# Fitting an antibody Fv to a flavodoxin-like domain

This site on the flavodoxin-like domain-containing protein of Intestinibaculum porci posed a mixed chemical problem: a glycine-rich loop offering mostly backbone, flanked by aromatic rings, glutamines and positively charged arginines.

Target: MSKTIVTYFSATGTTRRVAEKLAQEKQTDILEIKPVIPYTNEDINWQDNESRANREGRDQVEVAMEPLDIRDYDDIYVGFPIWWYTAPRIIFSFFKTHDFSNKTVHLFATSGGSSIQRAQQDLSKAFPQVKIVDAKRY

Starting Fv: VH: EVQLVESGGGLIQPGGSLRLSCAASGLTLSEYDMHWVRQAPGKGLEWVSVLDHNGNTNYADSVKGRFTISRNNSKNTLYLQMNSLRAEDTAIYYCAREEFDAFGSWGQGTLVTVSS VL: DIQMTQSPSSVSASVGDRVTITCRASQGGGGAIAWYQQKPGKAPQLLIYAVDNLQSGVPPRFSGSGSGTDFTLTITSLQPEDFASYYCQQKNVGGRSTFGGGTKVEIK

Co-folded model of the target and the binder:
Amino acid sequence: MSKTIVTYFSATGTTRRVAEKLAQEKQTDILEIKPVIPYTNEDINWQDNESRANREGRDQVEVAMEPLDIRDYDDIYVGFPIWWYTAPRIIFSFFKTHDFSNKTVHLFATSGGSSIQRAQQDLSKAFPQVKIVDAKRY
Amino acid sequence: EVQLVESGGGLIQPGGSLRLSCAASGLTLSEYDMHWVRQAPGKGLEWVSVLDHNGNTNYADSVKGRFTISRNNSKNTLYLQMNSLRAEDTAIYYCAREEFDAFGSWGQGTLVTVSS
Amino acid sequence: DIQMTQSPSSVSASVGDRVTITCRASQGGGGAIAWYQQKPGKAPQLLIYAVDNLQSGVPPRFSGSGSGTDFTLTITSLQPEDFASYYCQQKNVGGRSTFGGGTKVEIK
Repeated sequence: MSKTIVTYFSATGTTRRVAEKLAQEKQTDILEIKPVIPYTNEDINWQDNESRANREGRDQVEVAMEPLDIRDYDDIYVGFPIWWYTAPRIIFSFFKTHDFSNKTVHLFATSGGSSIQRAQQDLSKAFPQVKIVDAKRY
Repeated sequence: EVQLVESGGGLIQPGGSLRLSCAASGLTLSEYDMHWVRQAPGKGLEWVSVLDHNGNTNYADSVKGRFTISRNNSKNTLYLQMNSLRAEDTAIYYCAREEFDAFGSWGQGTLVTVSS
Repeated sequence: DIQMTQSPSSVSASVGDRVTITCRASQGGGGAIAWYQQKPGKAPQLLIYAVDNLQSGVPPRFSGSGSGTDFTLTITSLQPEDFASYYCQQKNVGGRSTFGGGTKVEIK
């Protein structure tokens, strides 16, 4: 029997609310993808070219994250806000630092209207060994 | 292959109503964010409306309150209901499928002429 | 909404010329800039998405570049079939979009 978990990154709470609803509907466990250094409002000011979020995306930074234990799960939902039309760098850290062998990944994202397709493309290119089977924008 | 075919355009007097249709083949409309884009004769492109894959809608300010975007999933057809038409609504109306935050597939358009 | 100021409005060029078209966004943070070609009597066709990604089937003489508020479409060796109008597009919040005013590329 496959076992499912919802994982998510959220800076402002919007993705958290979607992730919680999804986990409740599917009756699954839920874990937050947390950066070691939490984001502040100034860090996510995308109108500031030198904000942390902007610098991380521009420079493709490896964002340090608190480790998650996903070993017992076969189906992994990975949720995030769309930042600059793609996934936040912490999501790349999650895929890089955890073992997704023999696991199925489902992406979901929140945005003000931006597509998840670029994020799916970027993650699939960076991690061709990870089985990403779908992506949904809420 | 993906095809989008618009219909329902024509000549109408100001204040009148028209409903445009966009019949799709090679895709399931409800899986995509679908758009209407118009082009007045000799002018540039103007975005009109979106119906996203979650069922949310949005409209250009110039048409809000007068135009309604919708779809019929069983007919795989997108609609634009246009009420209280004005001369400045005269244009070719295109339907378009969104891909990668851009319009990757377009119909050939249908002409709406609003004239006394 | 982010407004797009496209220039020039027209250009006369010869086959083989390099043509550059620019769009300036009214505020920064762009990254979903697309470029379209439209021939007379035809629907627009997507050339470039997400600033610099070439759409499938588009010849490599077309390229996109830019960052911040300034974005460019370049045709490196103009061909007879490239005489057309070109539009840039920025996606906005709520699924809304804005287009540049267009650039007509004409035979000199």

All structures and binding outcomes were computed, and none was checked by experiment. H: and L: mark the binder's heavy and light chains, target residues have no prefix, and numbering is sequential along each chain.

Initially, H:D33 and H:D52 formed salt bridges with R137, CDR-H3 lay against S114, S115 and the neighbouring helix, and the light chain met Y85, G112 and G113. This design was the current lead until a variant improved on it.

## H:F100L/L:K91Y

Compared with the current lead, H:F100L/L:K91Y produced looser predicted binding. H:F100 had rested against Q117, R118 and Q121, while L:K91 had hydrogen-bonded to the G113 backbone. The variant could not be placed reliably, but losing either the broad ring or the flexible donor may have hurt.

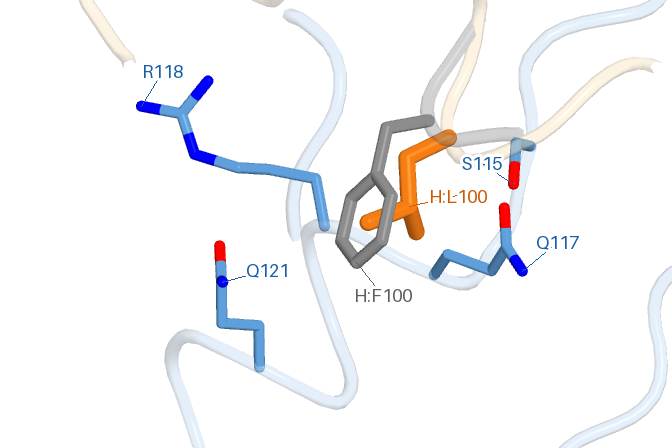
H:F100L overlaid on the earlier pose near S115, Q117, R118 and Q121, with the old side chain gray, the new orange and the target blue. Here and below, any dashes link polar atoms that lie close in one sampled model; some don't hold up in repeat predictions, and the text doesn't count them.

## L:A32P/L:G94Y

The complex bearing L:A32P/L:G94Y was predicted to be looser. L:A32 had touched Y85, and L:G94 had shared a backbone hydrogen bond with G112. No dependable pose emerged; proline's rigidity or tyrosine's bulk may have disturbed these loops.

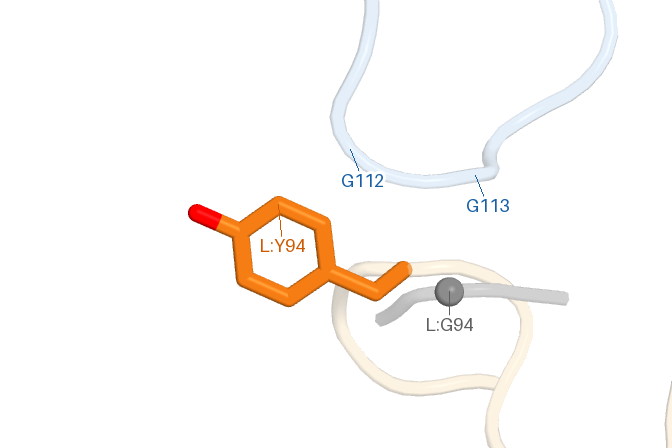
L:G94Y beside G112 and G113.

## L:G29D/L:Y49W

For L:G29D/L:Y49W, the computed verdict was an impaired binder. L:G29 had only grazed W84 and Y85, as framework residue L:Y49 had grazed Q121. With the new pose uncertain, such faint contacts did not explain the loss.

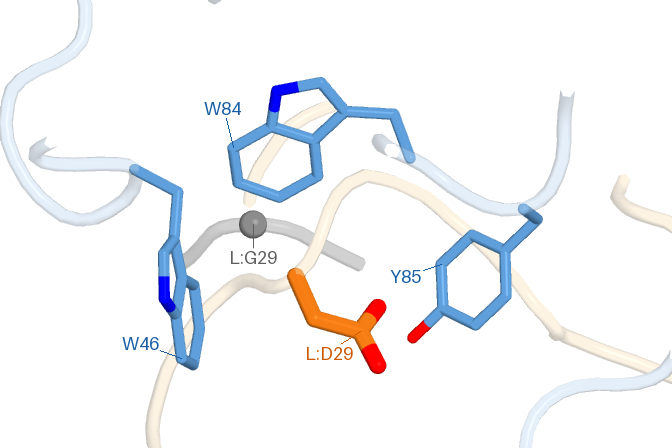
L:G29D overlaid on the earlier pose near W46, W84 and Y85.

## L:A32G/L:V93H

L:A32G/L:V93H weakened predicted binding. Glycine removed the methyl group that had met Y85, and histidine put a larger, polar ring where valine had touched G112. Either could have mattered, though the new contacts remained unresolved.

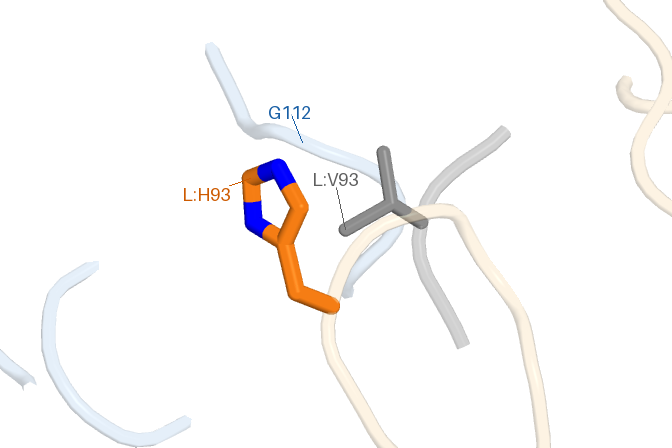
L:V93H beside G112.

## H:N58K/L:V93T

With H:N58K/L:V93T, the modelled complex was tighter, and this variant became the current lead. H:N58 had lacked a steady partner, whereas the longer lysine hydrogen-bonded to the G112 backbone. L:T93 traded valine's G112 contact for packing against Y85 and a backbone hydrogen bond with G113.

The L:K91 backbone also gained a bond to Y85, while L:G94 lost its bond to G112 and H:D101 its packing against S114. CDR-L3 seemed to have resettled, although neither change could be credited alone.

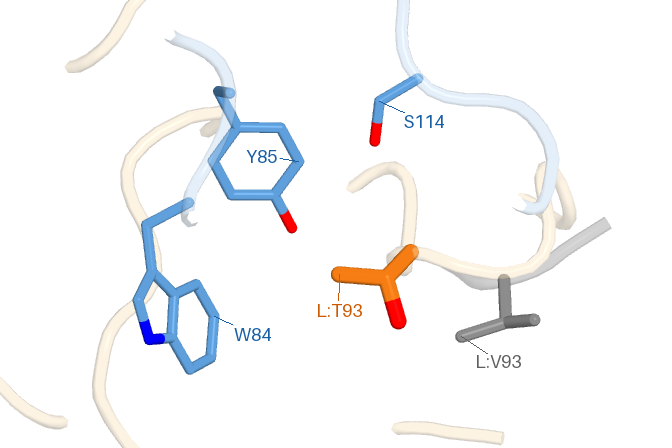
L:V93T near W84, Y85 and S114, with the old binder overlaid on the new pose.

## H:H53N/H:N54Y

The prediction for H:H53N/H:N54Y was a severely impaired binder. Both original CDR-H2 residues had hydrogen-bonded to the R137 backbone, with H:H53 also leaning on R137 and H:N54 on Y138. No trustworthy arrangement replaced this one; perhaps tyrosine could not fit where asparagine had.

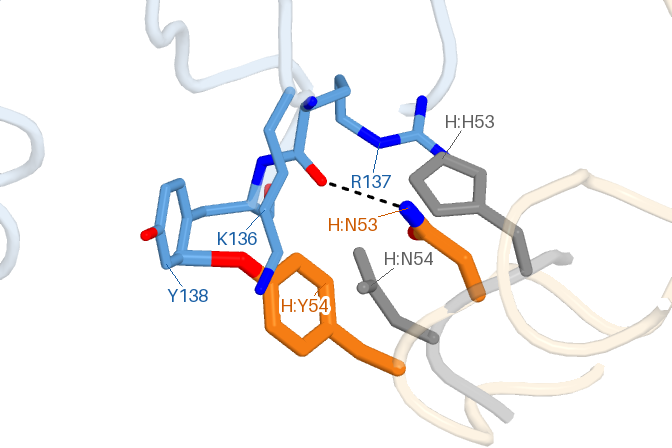
H:H53N/H:N54Y beside K136, R137 and Y138.

## L:G29L/L:G95T

L:G29L/L:G95T produced far looser predicted binding. L:G29 had merely brushed W84 and Y85, and L:G95 had skirted G112 and G113. Those contacts explained little, and the new pose was unclear. CDR-L3 may have needed glycine's backbone freedom at L:95.

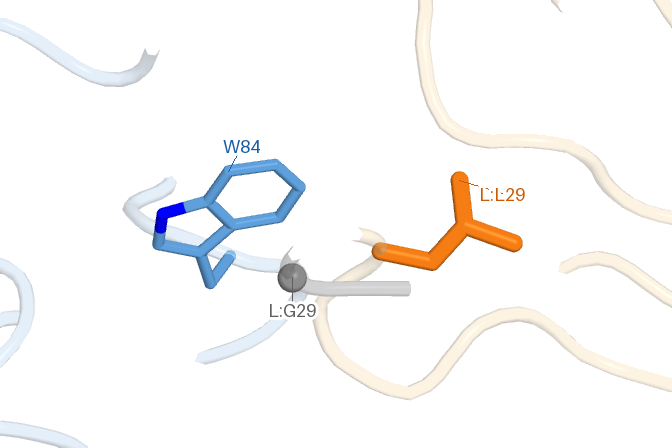
L:G29L overlaid on the earlier pose near W84.

## H:H53D/L:A32N

The complex bearing H:H53D/L:A32N was predicted to be tighter, and both changes were kept. H:D53 replaced histidine's packing and backbone bond to R137 with a salt bridge, while L:N32 preserved the contact with Y85.

Aspartate plausibly suited the arginine's charge, but there were costs: H:D52 lost its own salt bridge, and positive L:K91 now lay near R137.

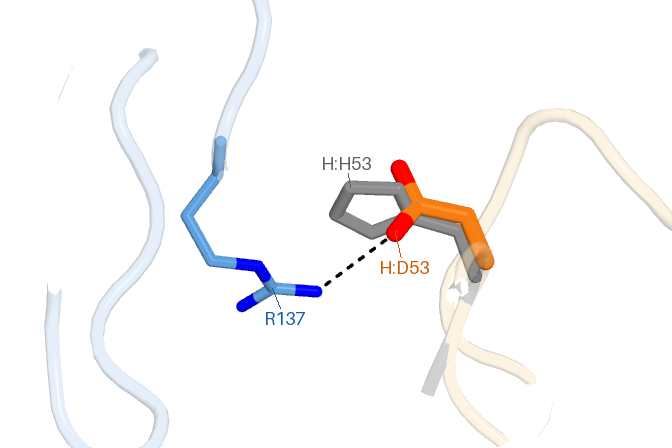
H:H53D beside R137.

## H:N54M/L:N53L

For H:N54M/L:N53L, the computed verdict was an equivalent binder, so the current lead stayed. H:M54 gave up the bond to the R137 backbone and lay against L22 and E25. L:L53 met Q117 and Q121, where asparagine had made no lasting contact. The pose itself differed, so these were not simple additions to the existing interface.

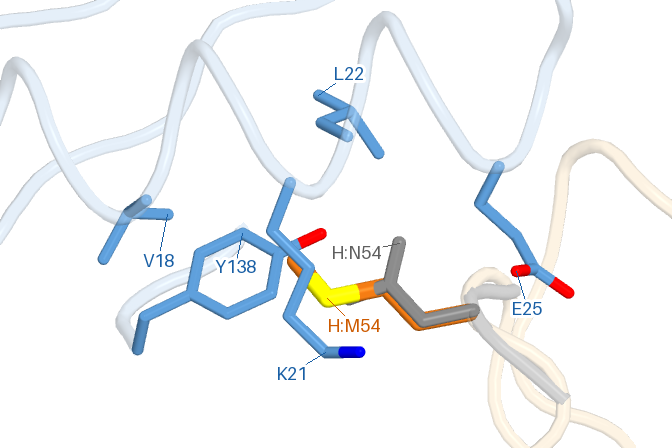
H:N54M near V18, K21, L22, E25 and Y138, with the old binder overlaid on the new pose.

## H:D33Y/H:D101T

H:D33Y/H:D101T sharply weakened predicted binding. H:D33 had paired with the charge of R137, and H:D101 had nestled against S115 and hydrogen-bonded to its backbone. No convincing pose remained, suggesting that one or both carboxylates served as anchors.

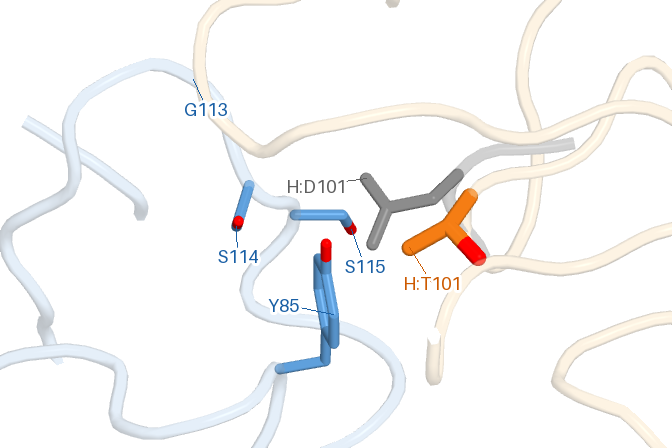
H:D101T overlaid on the earlier pose near Y85, G113, S114 and S115.

## L:N32W/L:T93S

With L:N32W/L:T93S, the modelled complex was much looser. Both original residues had pressed against Y85, and L:T93 had bonded to G113 through its backbone. The new geometry was uncertain, but tryptophan may have crowded Y85, and serine lacked threonine's methyl group for packing.

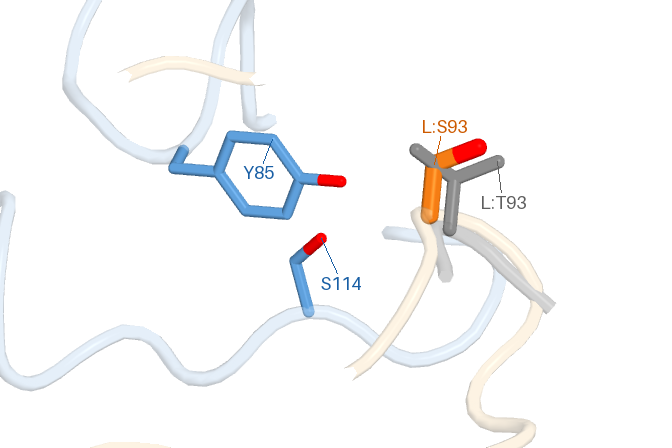
L:T93S beside Y85 and S114.

## L:G29I/L:G30Y

The prediction for L:G29I/L:G30Y was an improved binder, which became the current lead. L:I29, like glycine before it, only skimmed W84 and Y85. L:G30 had hardly reached Y85, but L:Y30 packed against W84 and hydrogen-bonded to N49.

L:T93 also gained contact with W84, and the like-charge encounter between L:K91 and R137 disappeared. Tyrosine's ring and hydroxyl offered the likeliest explanation, though that change was never tested alone.

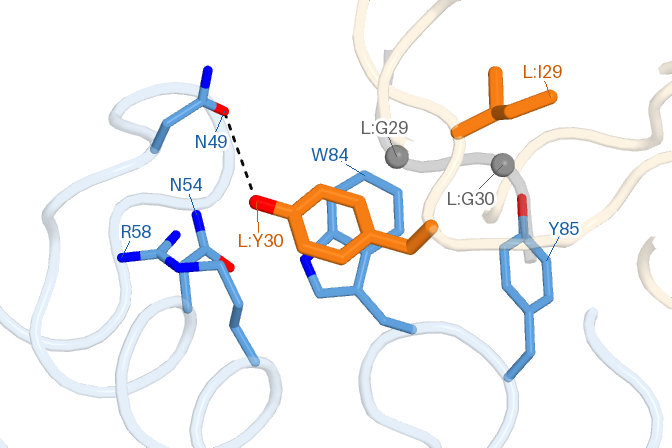
L:G29I/L:G30Y near N49, N54, R58, W84 and Y85.

## L:N32A/L:K91H

L:N32A/L:K91H produced far looser predicted binding. L:N32 had touched Y85, while L:K91 had hydrogen-bonded to both Y85 and the G113 backbone. The variant found no reliable placement. Since alanine had served at L:32 earlier, suspicion fell on histidine, which lacked lysine's reach.

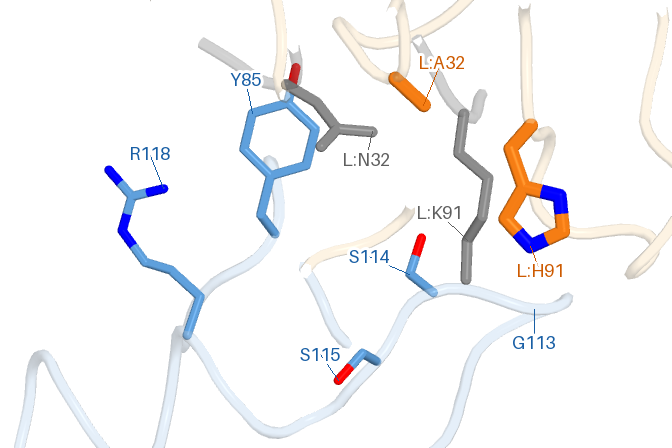
L:N32A/L:K91H near Y85, G113, S114, S115 and R118.

## L:V51A/L:G94D

The complex bearing L:V51A/L:G94D was predicted to be tighter, and both changes were carried forward. L:51 had no steady target partner before or after, and L:94 stayed at the fringe of G112 and G113. Hydrogen bonds from H:K58 to G112 and from the L:G31 backbone to R118 were lost, so the contacts did not explain the gain.

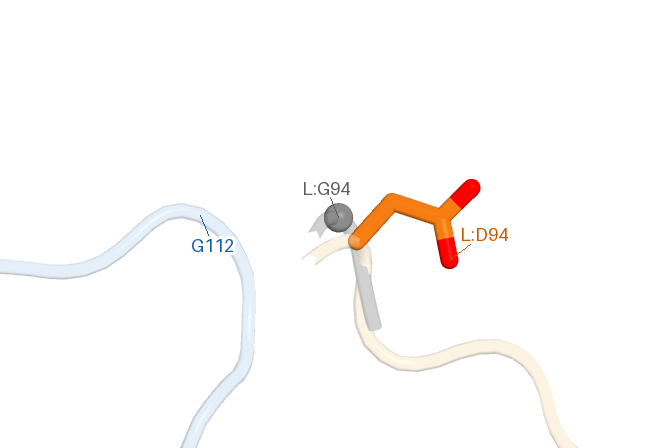
L:G94D beside G112.

## H:D101L/L:N92I

For H:D101L/L:N92I, the computed verdict was a greatly impaired binder. H:D101 had hydrogen-bonded to the S115 backbone, whereas L:N92 had scarcely met Y85. The pose was unresolved, but leucine's side chain could not make that bond, a plausible cause given the earlier setback involving H:D101T.

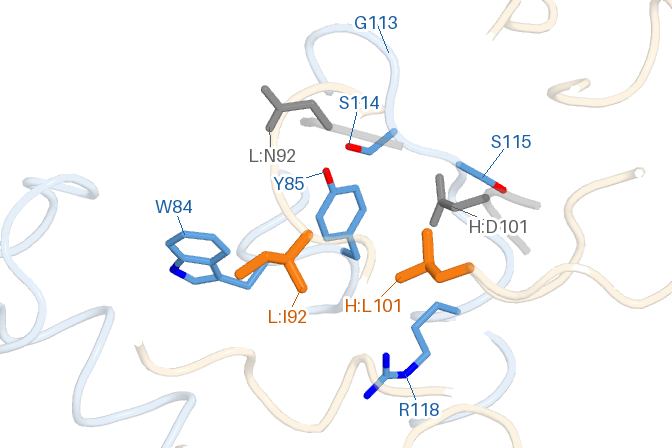
H:D101L/L:N92I near W84, Y85, G113, S114, S115 and R118.

## H:Y32N/H:E98D

H:Y32N/H:E98D tightened predicted binding and was kept. H:32 had no stable target contact in either form, and H:98 remained marginal to S115 and Q117. H:D101 gained packing against Y85, hinting that the smaller side chains acted indirectly by letting CDR-H3 settle.

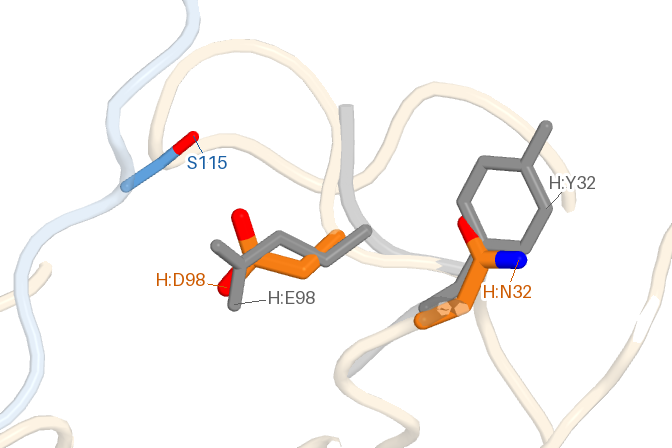
H:Y32N/H:E98D shown with S115.

## The final design

This last variant was the best overall, with far stronger predicted binding than the start and a confidently modelled interface. It combined H:Y32N/H:H53D/H:N58K/H:E98D with L:G29I/L:G30Y/L:A32N/L:V51A/L:V93T/L:G94D.

Final Fv: VH: EVQLVESGGGLIQPGGSLRLSCAASGLTLSENDMHWVRQAPGKGLEWVSVLDDNGNTKYADSVKGRFTISRNNSKNTLYLQMNSLRAEDTAIYYCARDEFDAFGSWGQGTLVTVSS VL: DIQMTQSPSSVSASVGDRVTITCRASQGIYGNIAWYQQKPGKAPQLLIYAADNLQSGVPPRFSGSGSGTDFTLTITSLQPEDFASYYCQQKNTDGRSTFGGGTKVEIK

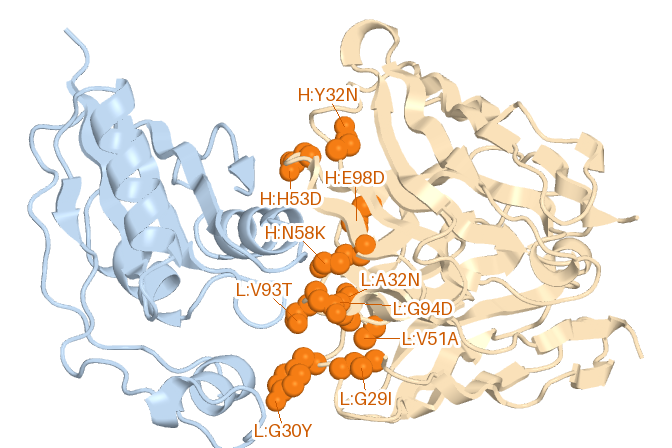
The final complex, with the target pale blue, the binder pale orange and side chains changed from the start as orange spheres.

## What this target wanted from a binder

The predictions favored carboxylates around R137, where H:D33, H:D53 and once again H:D52 formed salt bridges in the final model. Beside them, the small amide of H:N54 bonded to the Y138 backbone. The glycine-rich loop suited hydrogen-bonding partners: aspartate at H:101 for S115, and lysine at L:91 plus the L:T93 backbone for G113.

Aromatic residues suited the flanks. H:F100 lay against Q117 and Q121, L:Y49 bonded to Q121, and L:Y30 covered W84 while bonding to N49 and N54. Around Y85, the models favored modest polar side chains, namely L:N32, L:Q90 and L:T93.

The predictions disfavored variants that removed the H:D33 or H:D101 carboxylates or the H:F100 ring, or put rings at L:32 or L:91. Because every change came paired with another, these preferences remained inferences about the individual positions.